The target was the YjcQ protein from Eubacteriales, with the sequence: MLTKEAKTVLYQLYKEYLVRRDGNVSRSRAKCFSSAESIHASLFPDWSLEDVEDVLRELGRNGFLDNSYADDTIYDCSLSDVAIVKMENQKKETLLTVADFISKFIP

The starting design was a 75-residue minibinder, with the sequence: SNIPAMSPDELARFIKQTKLNIKQAKINIKQLKFIYNNDGDSATRLIALTMINILKRIIVMLKRLLAEAEKKQAQ

In silico complex, binder last:
Amino acid sequence: MLTKEAKTVLYQLYKEYLVRRDGNVSRSRAKCFSSAESIHASLFPDWSLEDVEDVLRELGRNGFLDNSYADDTIYDCSLSDVAIVKMENQKKETLLTVADFISKFIP
Amino acid sequence: SNIPAMSPDELARFIKQTKLNIKQAKINIKQLKFIYNNDGDSATRLIALTMINILKRIIVMLKRLLAEAEKKQAQ
């Protein structure tokens, strides 16, 4: 189970992955986000670096990121295949759930 | 609508359920906007946009019913 902050970061990383894929970056390269410092500076500059690091570690512990560490910091991080599959399945679930909700008001 | 014929208990339940449905419709729109803004497949984006527009119309209808129900409750 993920905190609200961890879900926010996961969704933003997945969004960035999709933007890169739309720009013809290979799947293996598109899922790679470099260091926690890079992610903080580019995607979450309004957060503290400590909070970004903590969330990336939470995502790693839950199997959503493949993290590499140096000097007790995240040197390299990428979306795991589990995360990508989960986000794709969540898309399908969202569409089905919304269709079911709509059906309650439109015969 | 059946609002004029509702008992006070029926009316209270209807108001509660209508508020929940508006909230759920707004959550659904937020989730669909993520798909619309980020999915690479044009057919998927069109489906998400269509559902967003339907949900917006559902919210308008529900807000009108809620206003009618709250007015009757205040009588």
């Amino acid at each position: 189970m993920l905190t609200k902050e961890a879900k926010t970061v996961l969704y933003q990383l997945y969004k960035e992955y999709l933007v890169r894929r739309d720009g013809n970056v290979s799947r293996s390269r598109a899922k790679c986000f470099s260091s926690a410092e890079s992610i903080h500076a580019s995607l979450f500059p309004d957060w503290s670096l400590e909070d970004v690091e903590d969330v990336l570690r939470e995502l790693g512990r839950n199997g959503f990121l493949d993290n590499s560490y140096a000097d007790d910091t995240i040197y390299d991080c990428s979306l795991s295949d589990v995360a990508i599959v989960k986000m794709e399945n969540q898309k399908k679930e969202t569409l089905l759930t919304v269709a079911d909700f709509i059906s309650k008001f439109i015969p | 609508s059946n609002i004029p014929a509702m008992s006070p208990d029926e009316l209270a339940r209807f108001i509660k359920q209508t508020k929940l449905n508006i909230k759920q419709a707004k959550i659904n729109i937020k989730q669909l906007k993520f798909i619309y803004n980020n999915d690479g497949d044009s057919a998927t984006r069109l489906i998400a946009l269509t559902m967003i527009n339907i949900l917006k119309r559902i919210i308008v209808m529900l807000k009108r019913l809620l206003a009618e129900a709250e007015k009757k409750q205040a009588q």

The site lay mainly along a helical stretch of the target, running from K91 and T94 to a nonpolar face formed by L95, V98, A99, F101, I102 and F105. Two binder helices lay against this face, and the first also reached target Y11 and K15. All structures and binding effects described here were computed rather than measured. Each variant was built on and compared with the best design so far, termed the current lead, which was initially the starting design.

For the binder mutation N21->W, the predicted binding outlook was neutral. The asparagine, in the first helix, had rested against target F105, and tryptophan kept that contact while also reaching F101. Aromatic rings often pack well together, but here the wider contact brought no evident benefit.

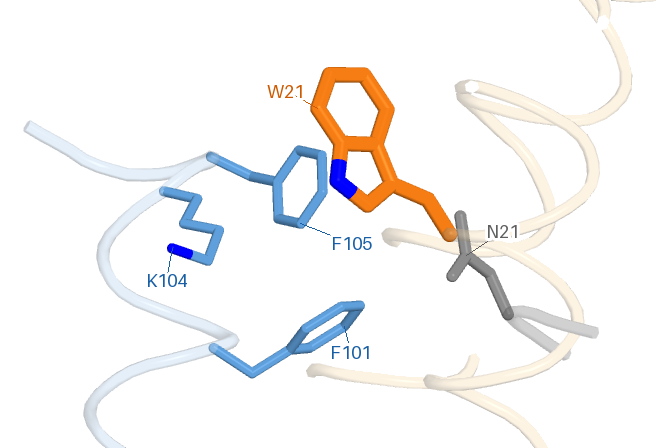
N21->W is shown with target F101, K104 and F105, with the old side chain in gray, the new one in orange and target residues in blue. The close-ups each come from a single predicted structure, whose polar contacts are dashed; the discussion ignores those that don't recur across predictions.

The variant combining N28->D and Q31->I was no different from the current lead in predicted binding. Within the first helix, aspartate lay against target V98 as asparagine had, while position 31 only grazed target T94 with either side chain. Neither the added charge nor the added nonpolar surface found a new partner.

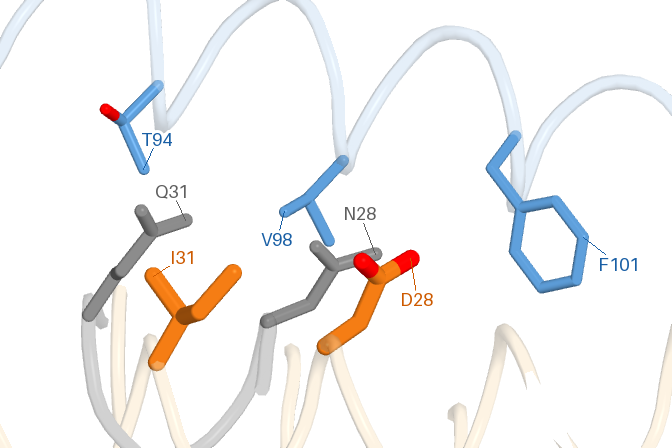
N28->D and Q31->I are shown with target T94, V98 and F101.

Together, Q31->S and M51->A left modelled engagement of the target essentially unchanged. Serine, like glutamine, only brushed target T94. In the second helix, M51 had covered target V98, A99 and I102, whereas alanine scarcely reached V98 and I102, which suggested that the methionine contributed less than its contacts implied.

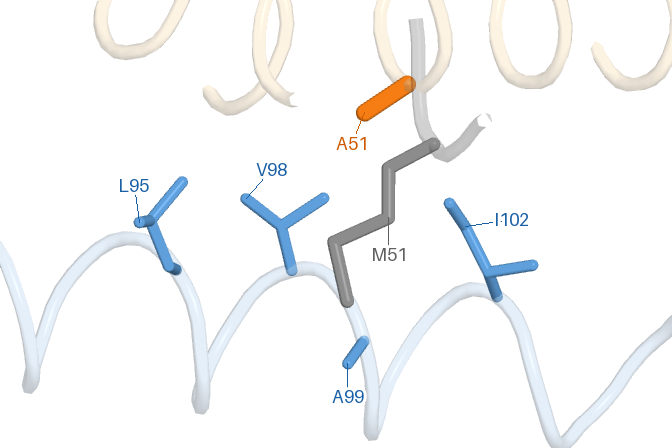
M51->A is shown with target L95, V98, A99 and I102.

The computed outlook for Q24->Y with Q31->H was neutral. Tyrosine took over the contact that glutamine had made from the first helix to target F101, and histidine remained at the fringe of target T94. An aromatic neighbor for F101 thus seemed to offer little at position 24.

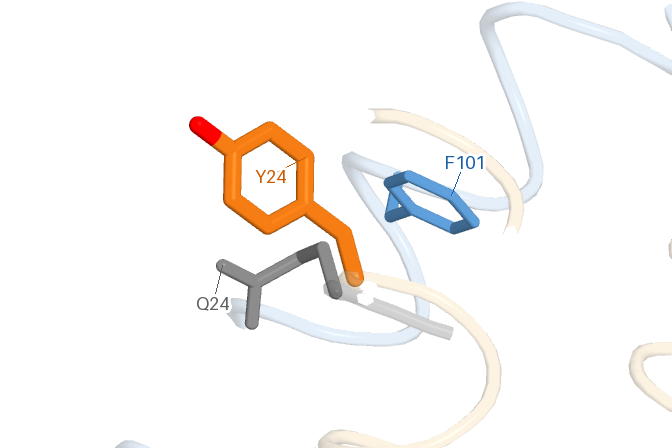
Q24->Y is shown with target F101.

A variant carrying Q24->V and N28->Y was predicted to bind about as well as the current lead. Valine preserved the contact with target F101, and tyrosine extended the reach of position 28 from target V98 to T97 and F101 as well. Binder N21 also came against F101. The broader packing gave no clear advantage, and the starting design remained the lead.

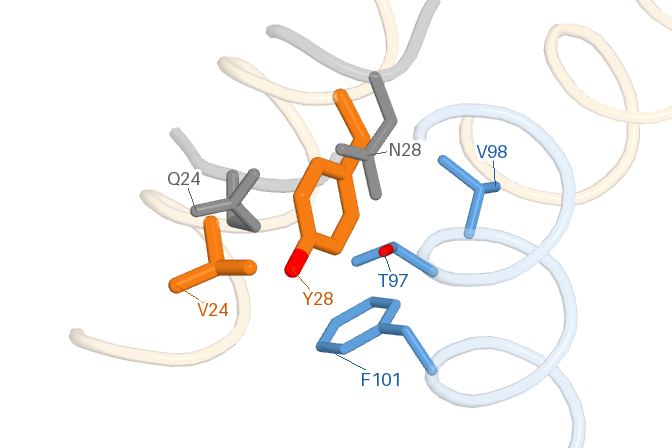
N28->Y and Q24->V are shown with target T97, V98 and F101.

The modelled outcome of I35->L with D41->E was an improvement in engagement. In the first helix, I35 had contacted target T94 and L95, whereas leucine lay against K91 and L95. In the binder loop, D41 had lacked a stable partner, but glutamate, one methylene longer, formed a salt bridge with target K91. Either the altered packing or the new ion pair could have been responsible, and both mutations were carried forward.

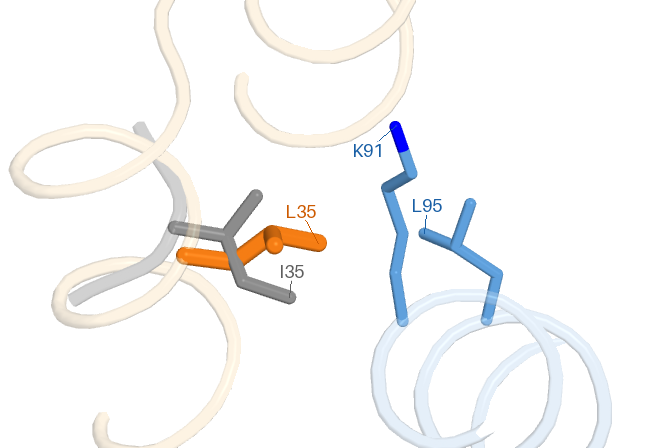
I35->L is shown with target K91 and L95, with the earlier binder superimposed on the new pose.

The D39->L variant was predicted to be a stronger binder than the current lead. Near the end of the first helix, aspartate had touched target L18 and formed a salt bridge with K91. Leucine instead settled among target Y11, Y14, M87, Q90 and K91, while binder L35 gained contact with target T94 and binder M51 with target L95. The surrounding rings and methionine probably suited a nonpolar side chain better than a carboxylate, especially as binder E41 already offered K91 a countercharge. The mutation was retained.

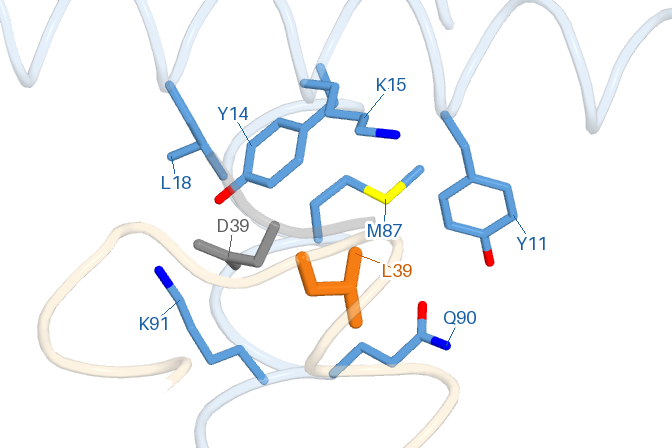
D39->L is shown with target Y11, Y14, K15, L18, M87, Q90 and K91.

For N37->Y with M51->G, the expected effect on binding was neutral. Position 37, in the first helix, kept its hydrogen bond to target K15, a backbone interaction that evidently tolerated the new side chain. Glycine gave up the methionine's packing against target L95, V98, A99 and I102, leaving only a marginal contact with I102. This again suggested that M51 was dispensable.

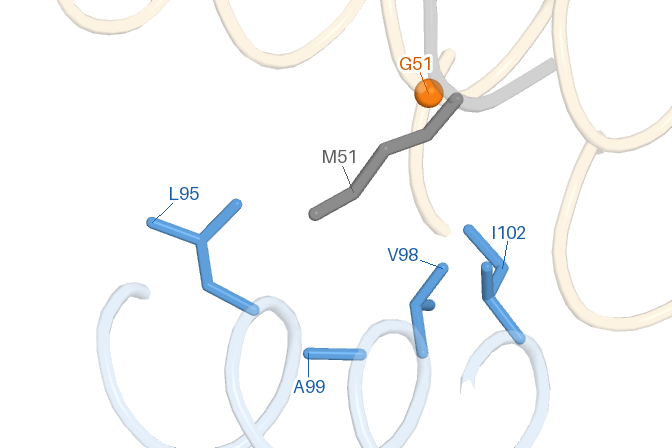
M51->G is shown with target L95, V98, A99 and I102.

The variant with A25->E and L62->M was predicted to be a far weaker binder than the current lead. Glutamate, in the first helix, still lay against target F101. In the second helix, methionine only grazed target F105, where leucine had packed, and binder I58 lost contact with target I102. A charge beside a nonpolar ring and looser packing along the second helix were both plausible causes, but they could not be separated.

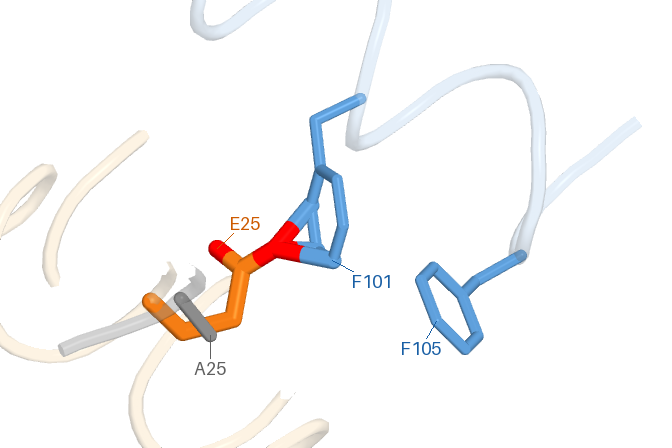
A25->E is shown with target F101 and F105.

The computed outcome of L39->Y was a loss of engagement. Tyrosine retained contact with target Y14, M87 and K91, added L18 and formed a hydrogen bond to the backbone of M87, but it no longer met Y11 or Q90. The larger, more rigid side chain apparently fitted this region less well despite the hydrogen bond, and leucine was kept.

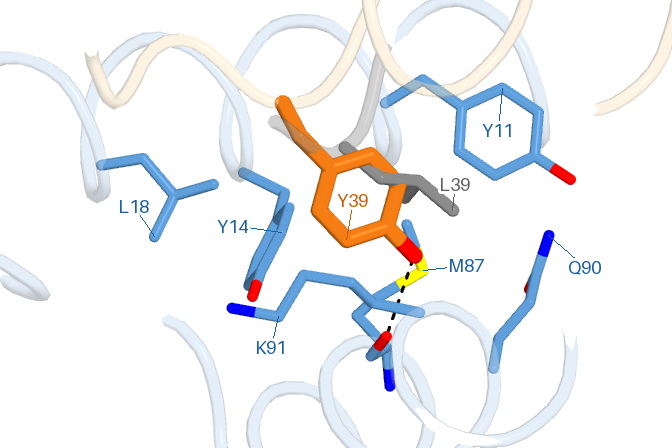
L39->Y is shown with target Y11, Y14, L18, M87, Q90 and K91.

L32->Q had a neutral predicted outlook. Glutamine rested against target V98 from the first helix, as leucine had, although binder M51 lost its contacts with target L95, A99 and I102. That this carried no clear cost agreed with the earlier truncations of M51.

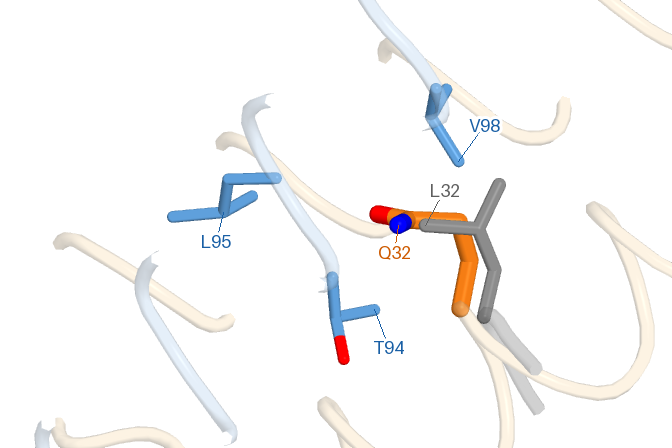
L32->Q is shown with target T94, L95 and V98.

The E41->R variant was comparable to the current lead in modelled binding. Reversing the charge removed the loop's salt bridge with target K91, but arginine reached target L18 and D22 and formed a salt bridge with the latter. One ion pair may have substituted for the other. The lead kept its glutamate.

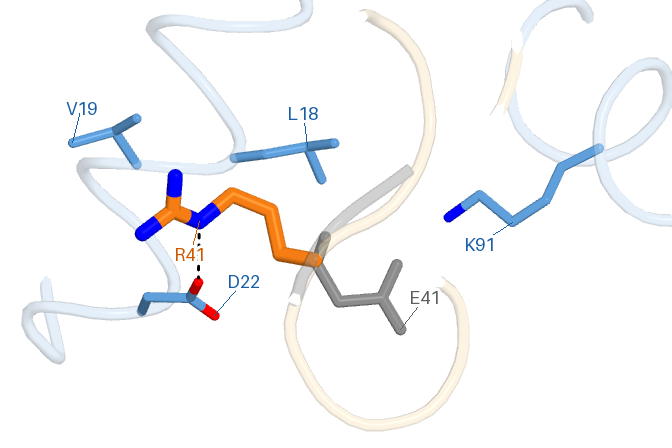
E41->R is shown with target L18, V19, D22 and K91.

Combining F34->L with L35->D reduced predicted engagement. Leucine at 34 still contacted target Y11, while aspartate at 35 stayed against target K91 and T94, hydrogen bonding to T94 but losing L95. Binder Q31 and L32 gained packing against T94, and binder Y36 a hydrogen bond to the K91 backbone. However, binder N37 lost its hydrogen bond to target K15, and binder L39 no longer met target Y11 or Y14. A charge at a packing position may have shifted this end of the helix, although removal of the phenylalanine ring could also have explained the result.

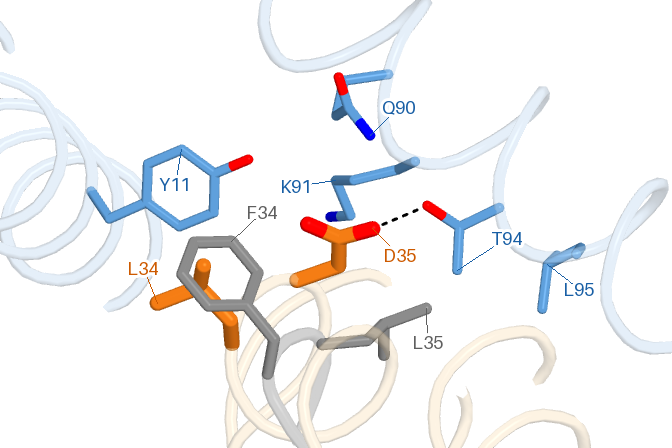
L35->D and F34->L are shown with target Y11, Q90, K91, T94 and L95.

The modelled binding outlook for A25->Y was neutral. Tyrosine kept the alanine's contact with target F101 and added a hydrogen bond to its backbone. Meanwhile, binder N21, M51 and L55 lost contact with target F105, L95 and F101, respectively, so gains and losses may have cancelled. Bulk alone at position 25 therefore seemed an unlikely explanation for the result of A25->E with L62->M.

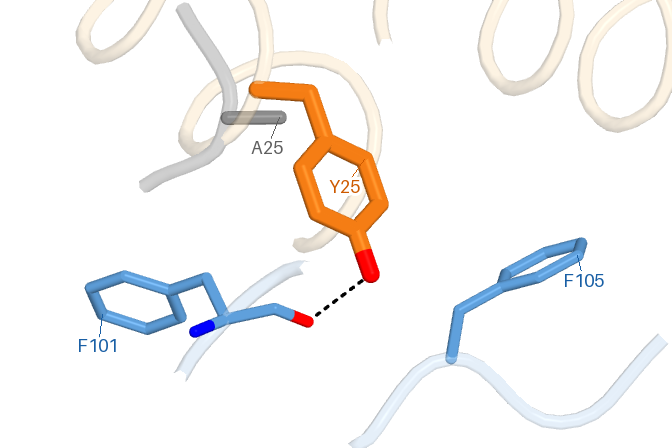
A25->Y is shown with target F101 and F105.

The F34->Q variant was expected to bind more weakly than the current lead. Phenylalanine had lain against target Y11, whereas glutamine made no persistent contact with the target, and binder L39 also lost contact with target M87. This single mutation isolated position 34, where the ring probably both covered Y11 and helped to seat the nearby leucine.

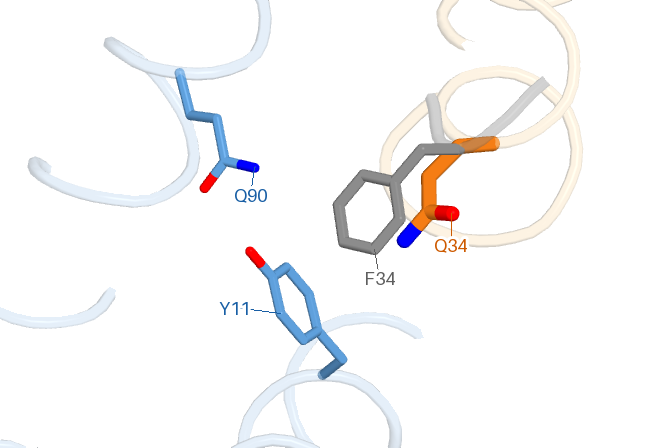
F34->Q is shown with target Y11 and Q90.

The predicted outcome of T44->W with I54->A, both in the second helix, was a loss of engagement. Tryptophan kept the threonine's contact with target K91 and added L95, but alanine scarcely reached target I102, against which isoleucine had packed. Binder L39 again lost contact with target M87. The cost could have come from uncovering I102, from crowding by the tryptophan, or from both.

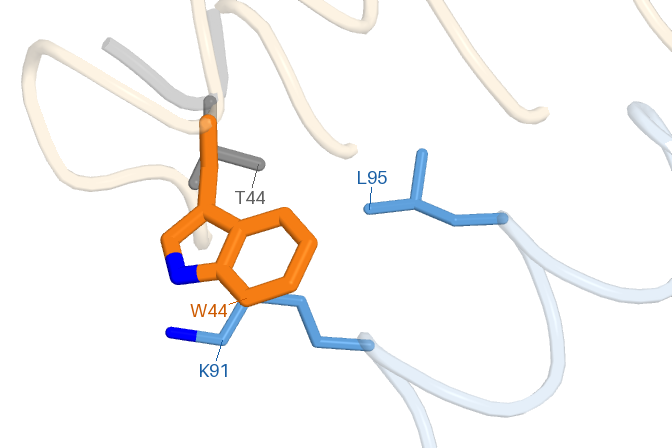
T44->W is shown with target K91 and L95.

The best design overall carried I35->L, D39->L and D41->E. It was predicted to bind far better than the starting design, and its interface was modelled with confidence. Its sequence was: SNIPAMSPDELARFIKQTKLNIKQAKINIKQLKFLYNNLGESATRLIALTMINILKRIIVMLKRLLAEAEKKQAQ

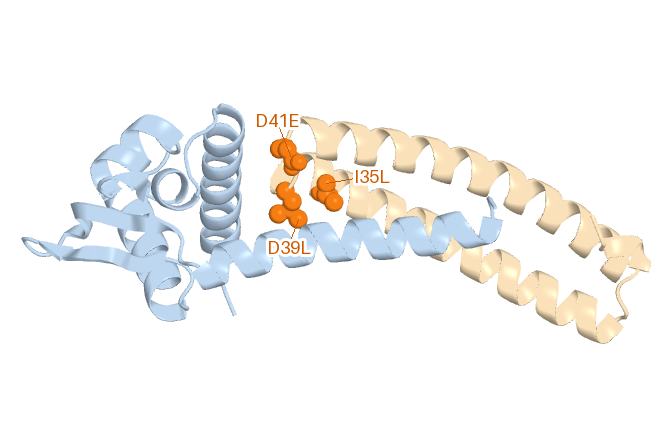
The final complex is shown with the target in pale blue, the binder in pale orange and the side chains that differ from the start as orange spheres.

Taken together, the predictions favored nonpolar packing toward the end of the binder's first helix. The clearest preferences were for leucine over aspartate or tyrosine at position 39, among target Y11, Y14, M87, Q90 and K91, and for phenylalanine over glutamine at position 34, against target Y11. Leucine at 35 and glutamate at 41 were favored as a pair, and arginine served about as well at 41, where it reached a different charged partner. Along the second helix, the models supported keeping nonpolar I54 and L62 against target I102 and F105, although the evidence came only from paired mutations. Binder L55 and I58 lined the same face but were never varied.

Binder positions 21, 24, 28, 31, 32, 37 and 51 tolerated the substitutions tried, as did position 25 for tyrosine, and added aromatic bulk among these brought no predicted gain. With the caution owed to paired mutations, the predictions argued against acidic side chains at the packing positions 25 and 35. They favored a binder that kept the target's nonpolar surfaces covered, placed charge where it could find a partner, and left the packing around L39 undisturbed.